The target is a putative 3-methyladenine DNA glycosylase from Acidobacteriota.

Target sequence: MKPAPPETHTVRGAIEPLPFQAVERLAPLPRGFYQRDTVQVARELLGKLIVRRVPTGVVVARLVEVEAYLGVEDPACHTFRGRRTRRTETMWGEAGHLYVYFVYGMHHCANVVTRGVGVPEAVLLRGAVVGCGALPPLEAVPGGGDGCLLSGPARLTRALAIDLRHNGMDLTAGAELFLADDGCSLAPGWVQALPRVGVHYAGEAAGWPLRFVVAEERGQGAAARGGAGSPAAAGPSRPGPPAGAGRTPGGGRSRGG

Starting nanobody, numbered sequentially along the chain: EVQLVESGGGVVQPGGSLRLSCAASGFTSDTFFLYWYRQAAGIERELIASIIGPKRIDYVKSVKGRFTISRDNSENTMYLQMNSLRAEDTGLYYCATLAKPPGRRPFYFHWGQGTLVTVSS

The predicted pose of the binder on its target:
């Protein structure tokens, strides 16, 4: 019998892989999904699934928090003013690849590259709810996915065993790690935009509402119908600290998977 | 309360032009992200143009060079100039913004009601 999570938003040792068949009908998001405006990608990633295949099965988590980083015009982004280094080279490449970097302090941040070659923008994966013995239900996400919350980019990468070996991985290939759409979407009123975490050094950009979070509404949820379909937010770009500028996401390292 | 009101839609022949306006009110944000979307029948709403932050303007490939987004901060109004219109540009056009209503903490996406553009031969 698996222990209950110690706190409703924290998962420890309770992540049990699902059978491989649990994700049989999930397809990776296609390249065209990522080859769009970065804020639009970020907003649409909320409620999407992270699929992580491990030797004994698959771990599935539903994204509840992401941040957009706007590349060369974004003071919070590693590529601000066109900065290009060996570390950031993946960001300059094709959309739909994972950009993973190691933050001094022994933890990893995972980012999804957007736009296209030569446009170094991305979405940081910051939070997700892992299904405890089942796929994480969409309805639980806006009001709580209490049992298995991975809060912060370091806990996310640690729990999903994401590390530097995944840097540059093509998320559209559907291999050991990809993002998927199970056909469900969040009601527009459940998506909030907030300032990004830990970017106070970015001047006015620190206040830009580029962190997208699933609102917790205690079972109230869907906005009244108004605009027809799911809104797609637009906007750019991606994160990373300037070279060791003292920004720190949470701590931890991923294990090989 | 945040309100967005689009205007300027109508019927136009291929090759023609229209200028859409989006009047915004009811928010206190000093930073303003502005977007135009369109929705053709049976298709999901798509982003076509944006103004992001102080100076970034982006367009999708299908409208780049033909459409121009602009803003007038003194009137709290955004515009979409549409030239060289094609039949595939037919649809409902929505403006949207990330805005924080007075007294509320988070920014939310707010949508207008849409204005219909019909490009018919």
């Amino acid at each position: 019998m698996k222990p209950a999570p110690p706190e409703t938003h924290t998962v420890r040792g309770a992540i049990e892989p699902l059978p491989f068949q649990a994700v049989e009908r999930l397809a990776p998001l296609p390249r065209g999904f990522y080859q769009r405006d970065t804020v639009q990608v970020a907003r649409e990633l909320l409620g999407k699934l992270i699929v992580r295949r491990v030797p004994t099965g698959v771990v599935v988590a539903r994204l509840v928090e992401v941040e957009a980083y706007l590349g060369v015009e974004d003071p919070a982004c590693h590529t601000f003013r066109g900065r290009r280094t060996r570390r950031t080279e993946t960001m300059w490449g094709e959309a739909g690849h994972l950009y993973v970097y190691f933050v001094y302090g022994m933890h990893h941040c995972a980012n999804v590259v957007t736009r296209g070659v030569g446009v170094p923008e991305a979405v940081l994966l910051r939070g997700a709810v892992v299904g405890c013995g089942a796929l994480p239900p969409l309805e639980a996400v806006p009001g709580g996915g209490d049992g298995c919350l991975l809060s912060g980019p370091a806990r996310l990468t640690r729990a999903l065993a994401i590390d530097l070996r995944h840097n540059g991985m093509d998320l559209t290939a559907g291999a050991e790690l990809f993002l998927a759409d199970d056909g469900c979407s969040l009601a527009p009123g459940w998506v909030q935009a907030l300032p990004r975490v830990g970017v106070h050094y970015a001047g006015e950009a620190a206040g830009w509402p580029l962190r997208f979070v699933v609102a917790e509404e205690r079972g109230q949820g869907a906005a009244a119908r108004g605009g027809a379909g799911s809104p797609a937010a637009a906007g750019p770009s991606r994160p990373g600290p300037p070279a060791g500028a003292g920004r720190t996401p949470g701590g931890g390292r991923s294990r090989g998977g | 309360e945040v309100q967005l009101v689009e205007s300027g839609g109508g019927v136009v022949q291929p090759g023609g032009s229209l200028r859409l306006s989006c009047a915004a009110s009811g928010f206190t944000s000093d930073t303003f992200f502005l977007y135009w979307y369109r929705q053709a029948a049976g298709i999901e709403r798509e982003l076509i143009a944006s103004i992001i932050g102080p100076k970034r303007i982006d367009y999708v490939k299908s409208v780049k060079g033909r459409f121009t987004i602009s803003r007038d901060n003194s009137e709290n109004t955004m515009y979409l100039q549409m030239n060289s219109l094609r039949a595939e540009d037919t649809g409902l056009y929505y403006c949207a913004t990330l805005a924080k209503p007075p007294g509320r903490r988070p920014f939310y996406f707010h949508w207008g009601q849409g204005t219909l553009v019909t490009v018919s031969s």

All structures and binding effects described here are computed, not measured.

## Round 1: R56Y

Does R56Y, in CDR2, make the binder less sticky toward the target?

Prediction: Yes, less sticky. The arginine forms a salt bridge with target E121, hydrogen-bonds to the backbone of target L70 and rests against target E73, despite the like charge of target R115 nearby. With tyrosine, no reliable binding pose emerges, possibly because the positive charge is gone. The starting design remains the current lead.

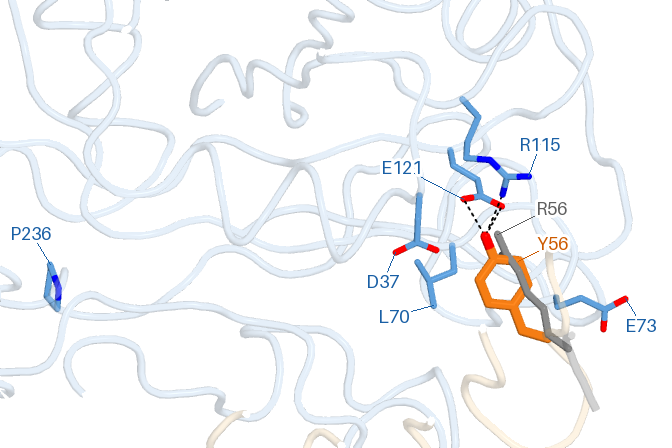
R56Y with target D37, L70, E73, R115 and E121, showing the old side chain in gray, the new one in orange and target residues in blue. Dashes in these pictures mark polar contacts in a single prediction; the text goes by what most predictions agree on, which may be fewer bonds.

## Round 2: G53I

How would you characterise the binding outcome of G53I, in CDR2?

Prediction: Greatly improved binding. Glycine has no lasting contact with the target, whereas isoleucine lies against target W208, and the binder repositions. Covering the tryptophan ring with a hydrophobic side chain probably accounts for the gain. This variant becomes the current lead.

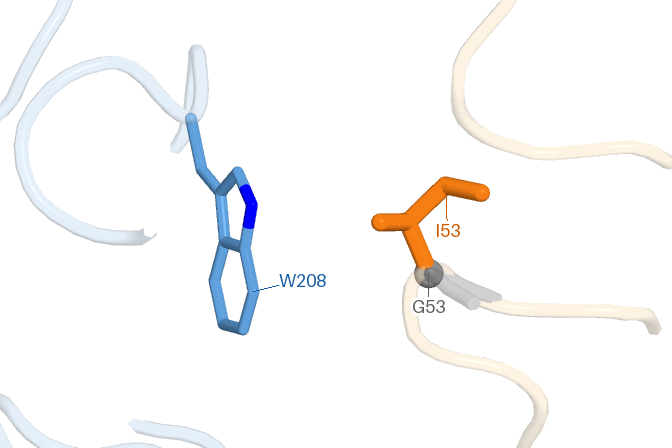
G53I beside target W208, with the old binder laid onto the new pose.

## Round 3: F109L

Is binding gained or reduced with F109L, in CDR3?

Prediction: Reduced. Both side chains sit against target R43, though the pose changes. A flat aromatic ring can stack on arginine and attract its positive charge, which may be what leucine misses. The binder keeps F109.

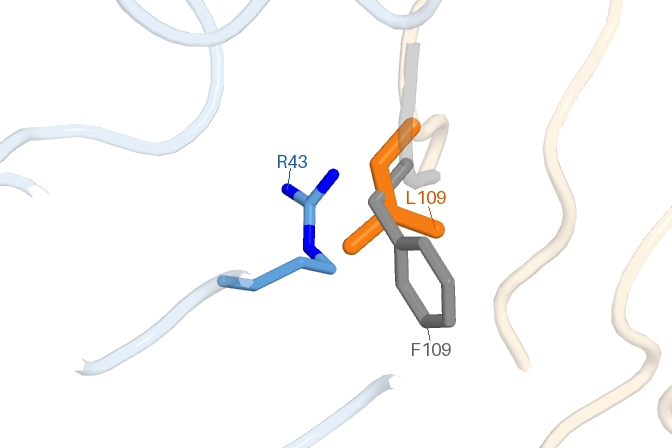
F109L beside target R43.

## Round 4: R56Y

With I53 now in the binder, does R56Y leave affinity intact?

Prediction: No, affinity drops sharply. In the current lead, the arginine still pairs with target E121 and touches target E73. The tyrosine variant again has no dependable pose, suggesting that the added isoleucine cannot make up for the salt bridge. The swap is dropped.

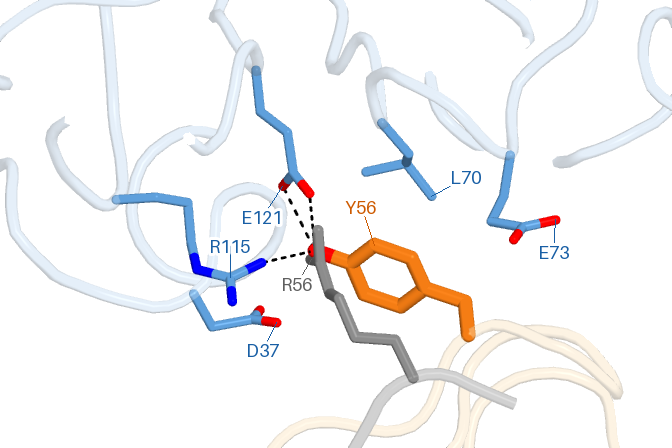
R56Y among target D37, L70, E73, R115 and E121.

## Round 5: F109K

F109K in CDR3: good idea or bad idea for binding?

Prediction: Bad idea; binding falls steeply. The ring that leans on target R43 gives way to a positive charge, and the binder can no longer be placed with confidence. Repulsion from that arginine may compound the loss of the ring. The current lead stands.

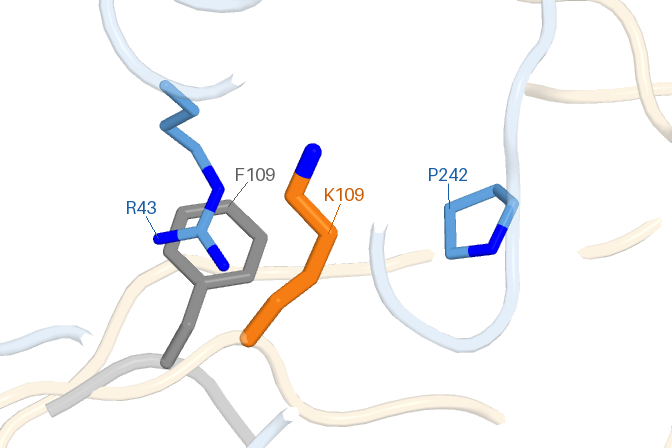
F109K with target R43 and P242.

## Round 6: I53M

I need a binder at least as good as the current lead. Does I53M, in CDR2, clear that bar?

Prediction: No, it falls short. Methionine retains the contact with target W208 and also reaches target L70 in an altered pose, so the contacts alone do not explain the loss. Perhaps the stiffer, branched isoleucine fits better than a flexible chain. The binder keeps I53.

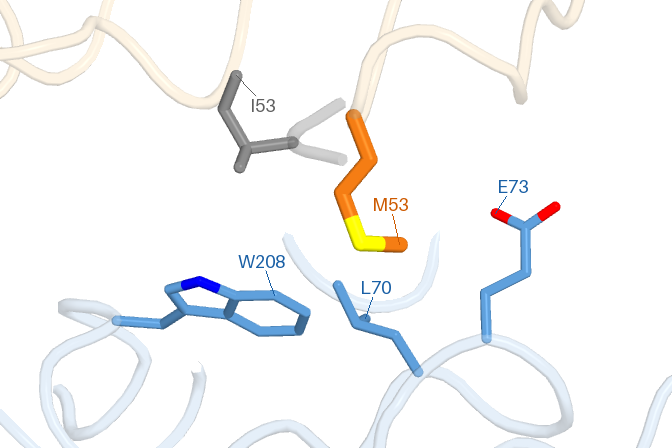
I53M with target L70, E73 and W208.

## Round 7: F107L

Does the binder become less sticky with F107L, in CDR3?

Prediction: Yes, far less sticky. The phenylalanine makes a backbone-to-backbone hydrogen bond with target A193 and nestles against target A193 and P209. The leucine variant finds no convincing pose. Hydrophobicity alone seems insufficient without the ring's size and shape, and the swap is set aside.

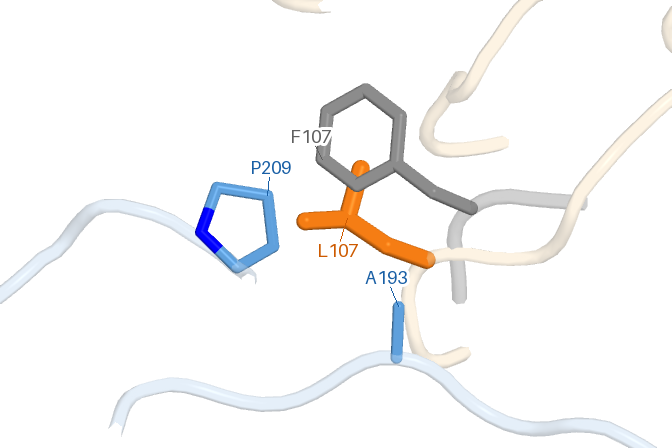
F107L beside target A193 and P209.

## Round 8: R56Q

What is the binding outcome of R56Q, in CDR2?

Prediction: Severely impaired binding. Glutamine can donate hydrogen bonds but cannot replace arginine's salt bridge with target E121, and the binder's placement becomes uncertain. Together with the tyrosine results, this points to a need for positive charge near target E73 and E121. The arginine stays.

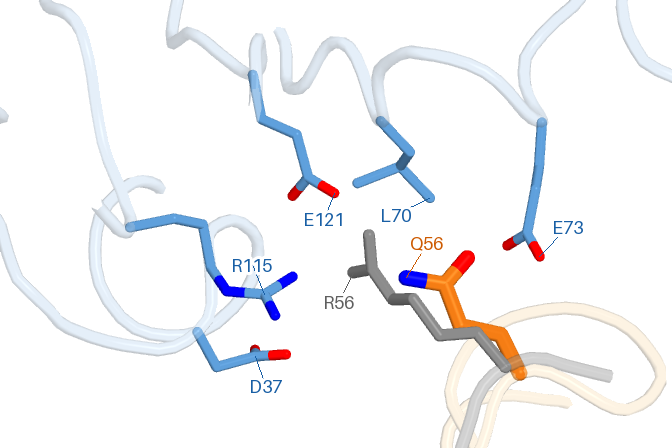
R56Q laid onto the earlier design's pose, with target D37, L70, E73, R115 and E121.

## Round 9: R104E

Does R104E, in CDR3, bring a gain or a reduction in binding?

Prediction: A gain. The arginine has no consistent partner, and the glutamate only grazes target Q220 as the pose adjusts. So faint a contact explains little, although the charge reversal might help at longer range. The swap joins G53I in the current lead.

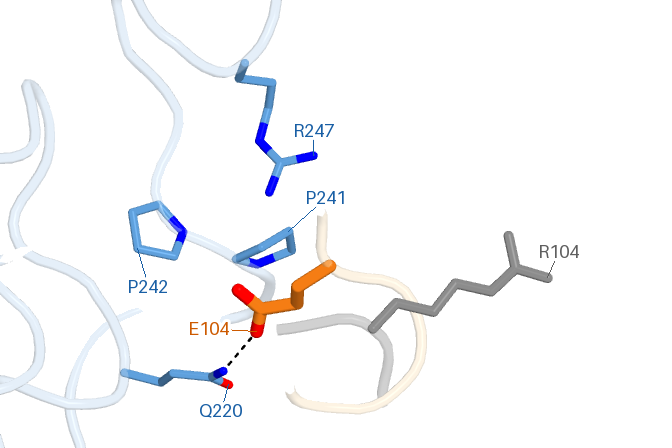
R104E with target Q220, P241, P242 and R247.

## Round 10: S29F

Does S29F, in CDR1, leave affinity where it is?

Prediction: No, affinity actually increases. Neither residue holds a contact with the target. As the binder resettles, its L98 trades target A193 and P209 for target F212, and its F32 leaves target P209. The benefit appears indirect, perhaps through loop shape. S29F is carried forward.

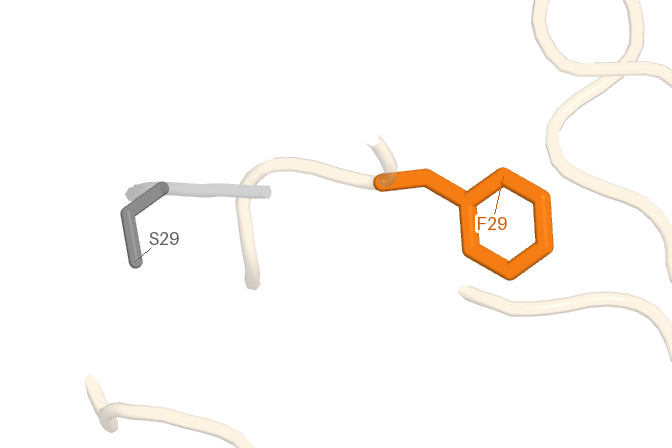
S29F with the old binder laid onto the new pose and no target residue near enough to draw.

## Round 11: F109D

Is F109D, in CDR3, a good or a bad idea for binding?

Prediction: A bad one; binding drops heavily. Aspartate replaces the ring's packing with a salt bridge to target R43. In the changed pose, binder L47 loses target D37, binder R56 loses its packing against target E73, and binder L98 moves from target F212 to A193. With leucine and lysine also faring worse, this site seems to favor an aromatic ring even over a complementary charge. The binder retains F109.

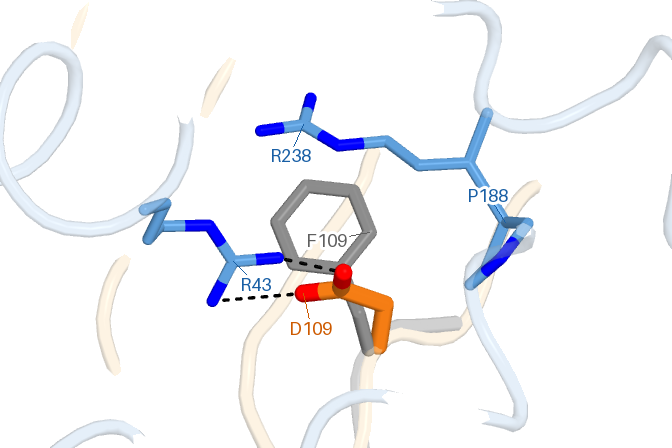
F109D with target R43, P188 and R238, the old binder laid onto the new pose.

## Round 12: P106L

Does P106L, in CDR3, at least match the current lead?

Prediction: No, it falls far short. Proline tucks against target Q192 and L194, while the leucine variant has no trustworthy pose. The larger side chain may crowd this target strand, right beside the backbone hydrogen bond made by binder F107. The swap is discarded.

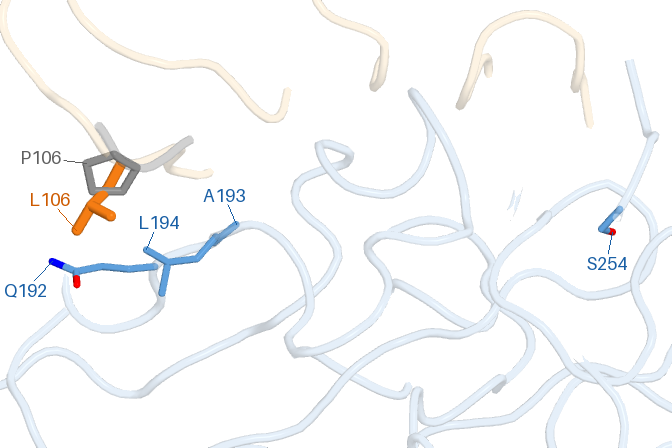
P106L with target Q192, A193, L194 and S254.

## Round 13: F33Y

Is the binder less sticky with F33Y, in CDR1?

Prediction: Yes, much less sticky. Either ring contacts target P209 and L210, and the shifted pose even brings binder L47 against target Q40. These contacts do not account for the drop; one possibility is that the added hydroxyl sits poorly on a nonpolar patch. The binder keeps F33.

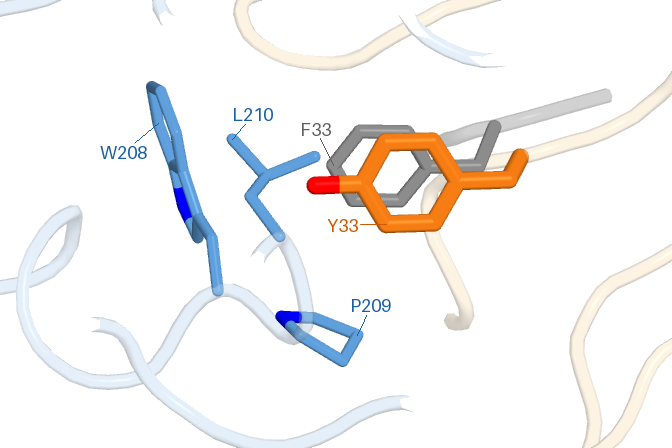
F33Y with target W208, P209 and L210.

## Round 14: F107Q

How does binding turn out with F107Q, in CDR3?

Prediction: Strongly impaired. Glutamine preserves the backbone hydrogen bond with target A193 but loses the packing against target A193 and P209. Binder L98 picks up target P209 as the pose moves, apparently without compensating. As with leucine, the missing ring is the likely cause, and the current lead is unchanged.

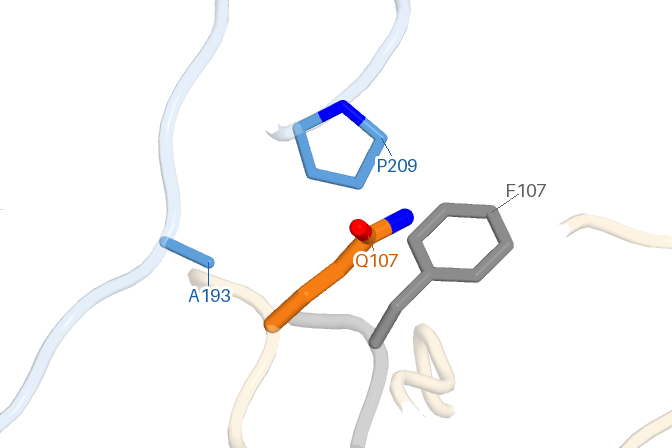
F107Q beside target A193 and P209.

## Round 15: P106G

Is binding gained or reduced with P106G, in CDR3?

Prediction: Neither; it is about the same. Where proline presses against target Q192 and L194, glycine merely brushes them and target A193. The adjusted pose adds a salt bridge from binder E1 to target R225 and brings binder L98 onto target A193, which may offset the loss. Given the leucine result, small size seems to matter more than proline's rigidity. The current lead keeps its proline.

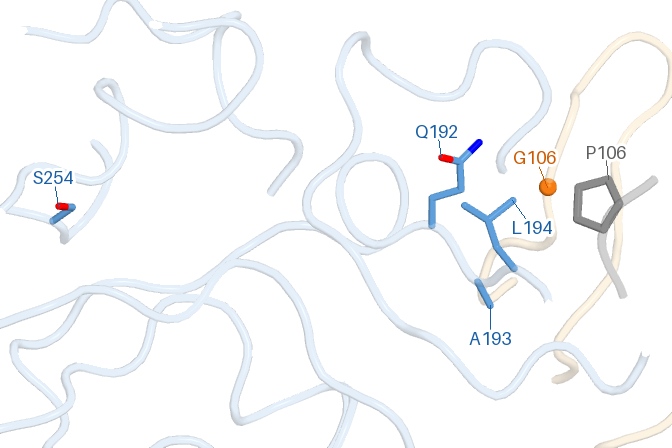
P106G with target Q192, A193, L194 and S254.

## Round 16: F32A

Does F32A, in CDR1, leave affinity unchanged?

Prediction: No, affinity rises. The phenylalanine has no stable target contact in the current lead, and alanine makes none either. The binder shifts so that its L98 gains target A193 and P209, suggesting that trimming the ring helps it seat. The swap is kept.

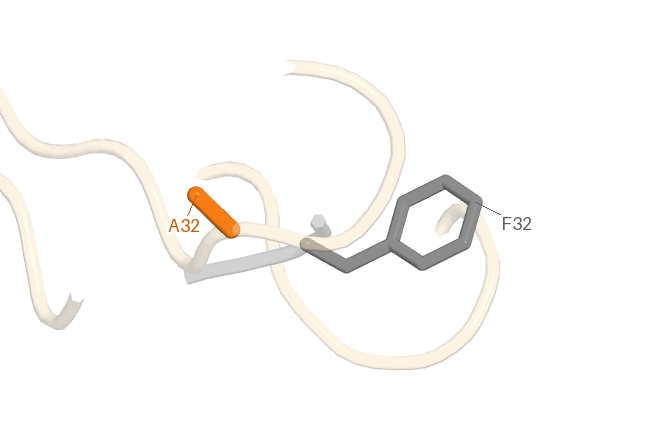
F32A with the old binder laid onto the new pose and no target residue close enough to show.

## What the target wants

The best design combines S29F, F32A, G53I and R104E. It is predicted to bind far better than the start, with a confidently modelled interface.

Final sequence: EVQLVESGGGVVQPGGSLRLSCAASGFTFDTAFLYWYRQAAGIERELIASIIIPKRIDYVKSVKGRFTISRDNSENTMYLQMNSLRAEDTGLYYCATLAKPPGERPFYFHWGQGTLVTVSS

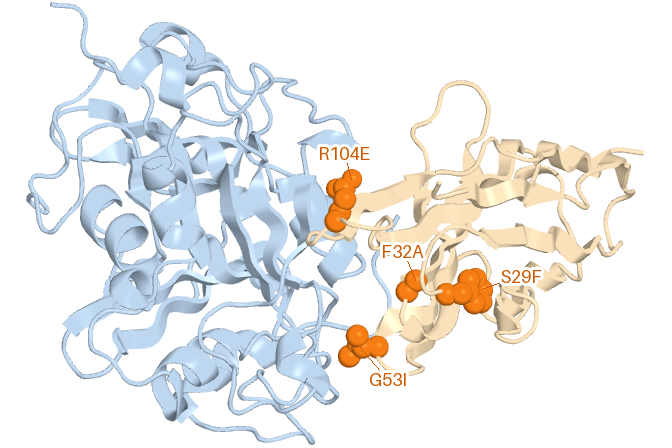
The final complex, with the target in pale blue, the binder in pale orange and side chains that differ from the start as orange spheres.

The predictions favor nonpolar cover over the target's W208, P209, L210 and A193, supplied by the binder's I53, F33 and F107. They also favor binder F109 against target R43, positively charged binder R56 by target E73 and E121, and compact proline or glycine at binder position 106.

Other modelled contacts go untested by swaps: binder Y37 with target R43, binder L47 with target D37, binder D58 with target R115, binder L98 with target A193, P209 and F212, and binder Y108 with the target around Q192. Binder F29, A32 and E104 are favored despite little or no direct contact.

On these predictions, the binder should avoid neutral replacements for R56, losing the ring at 107 or 109, a hydroxyl on the ring at 33, glycine or methionine at 53, and extra bulk at 106.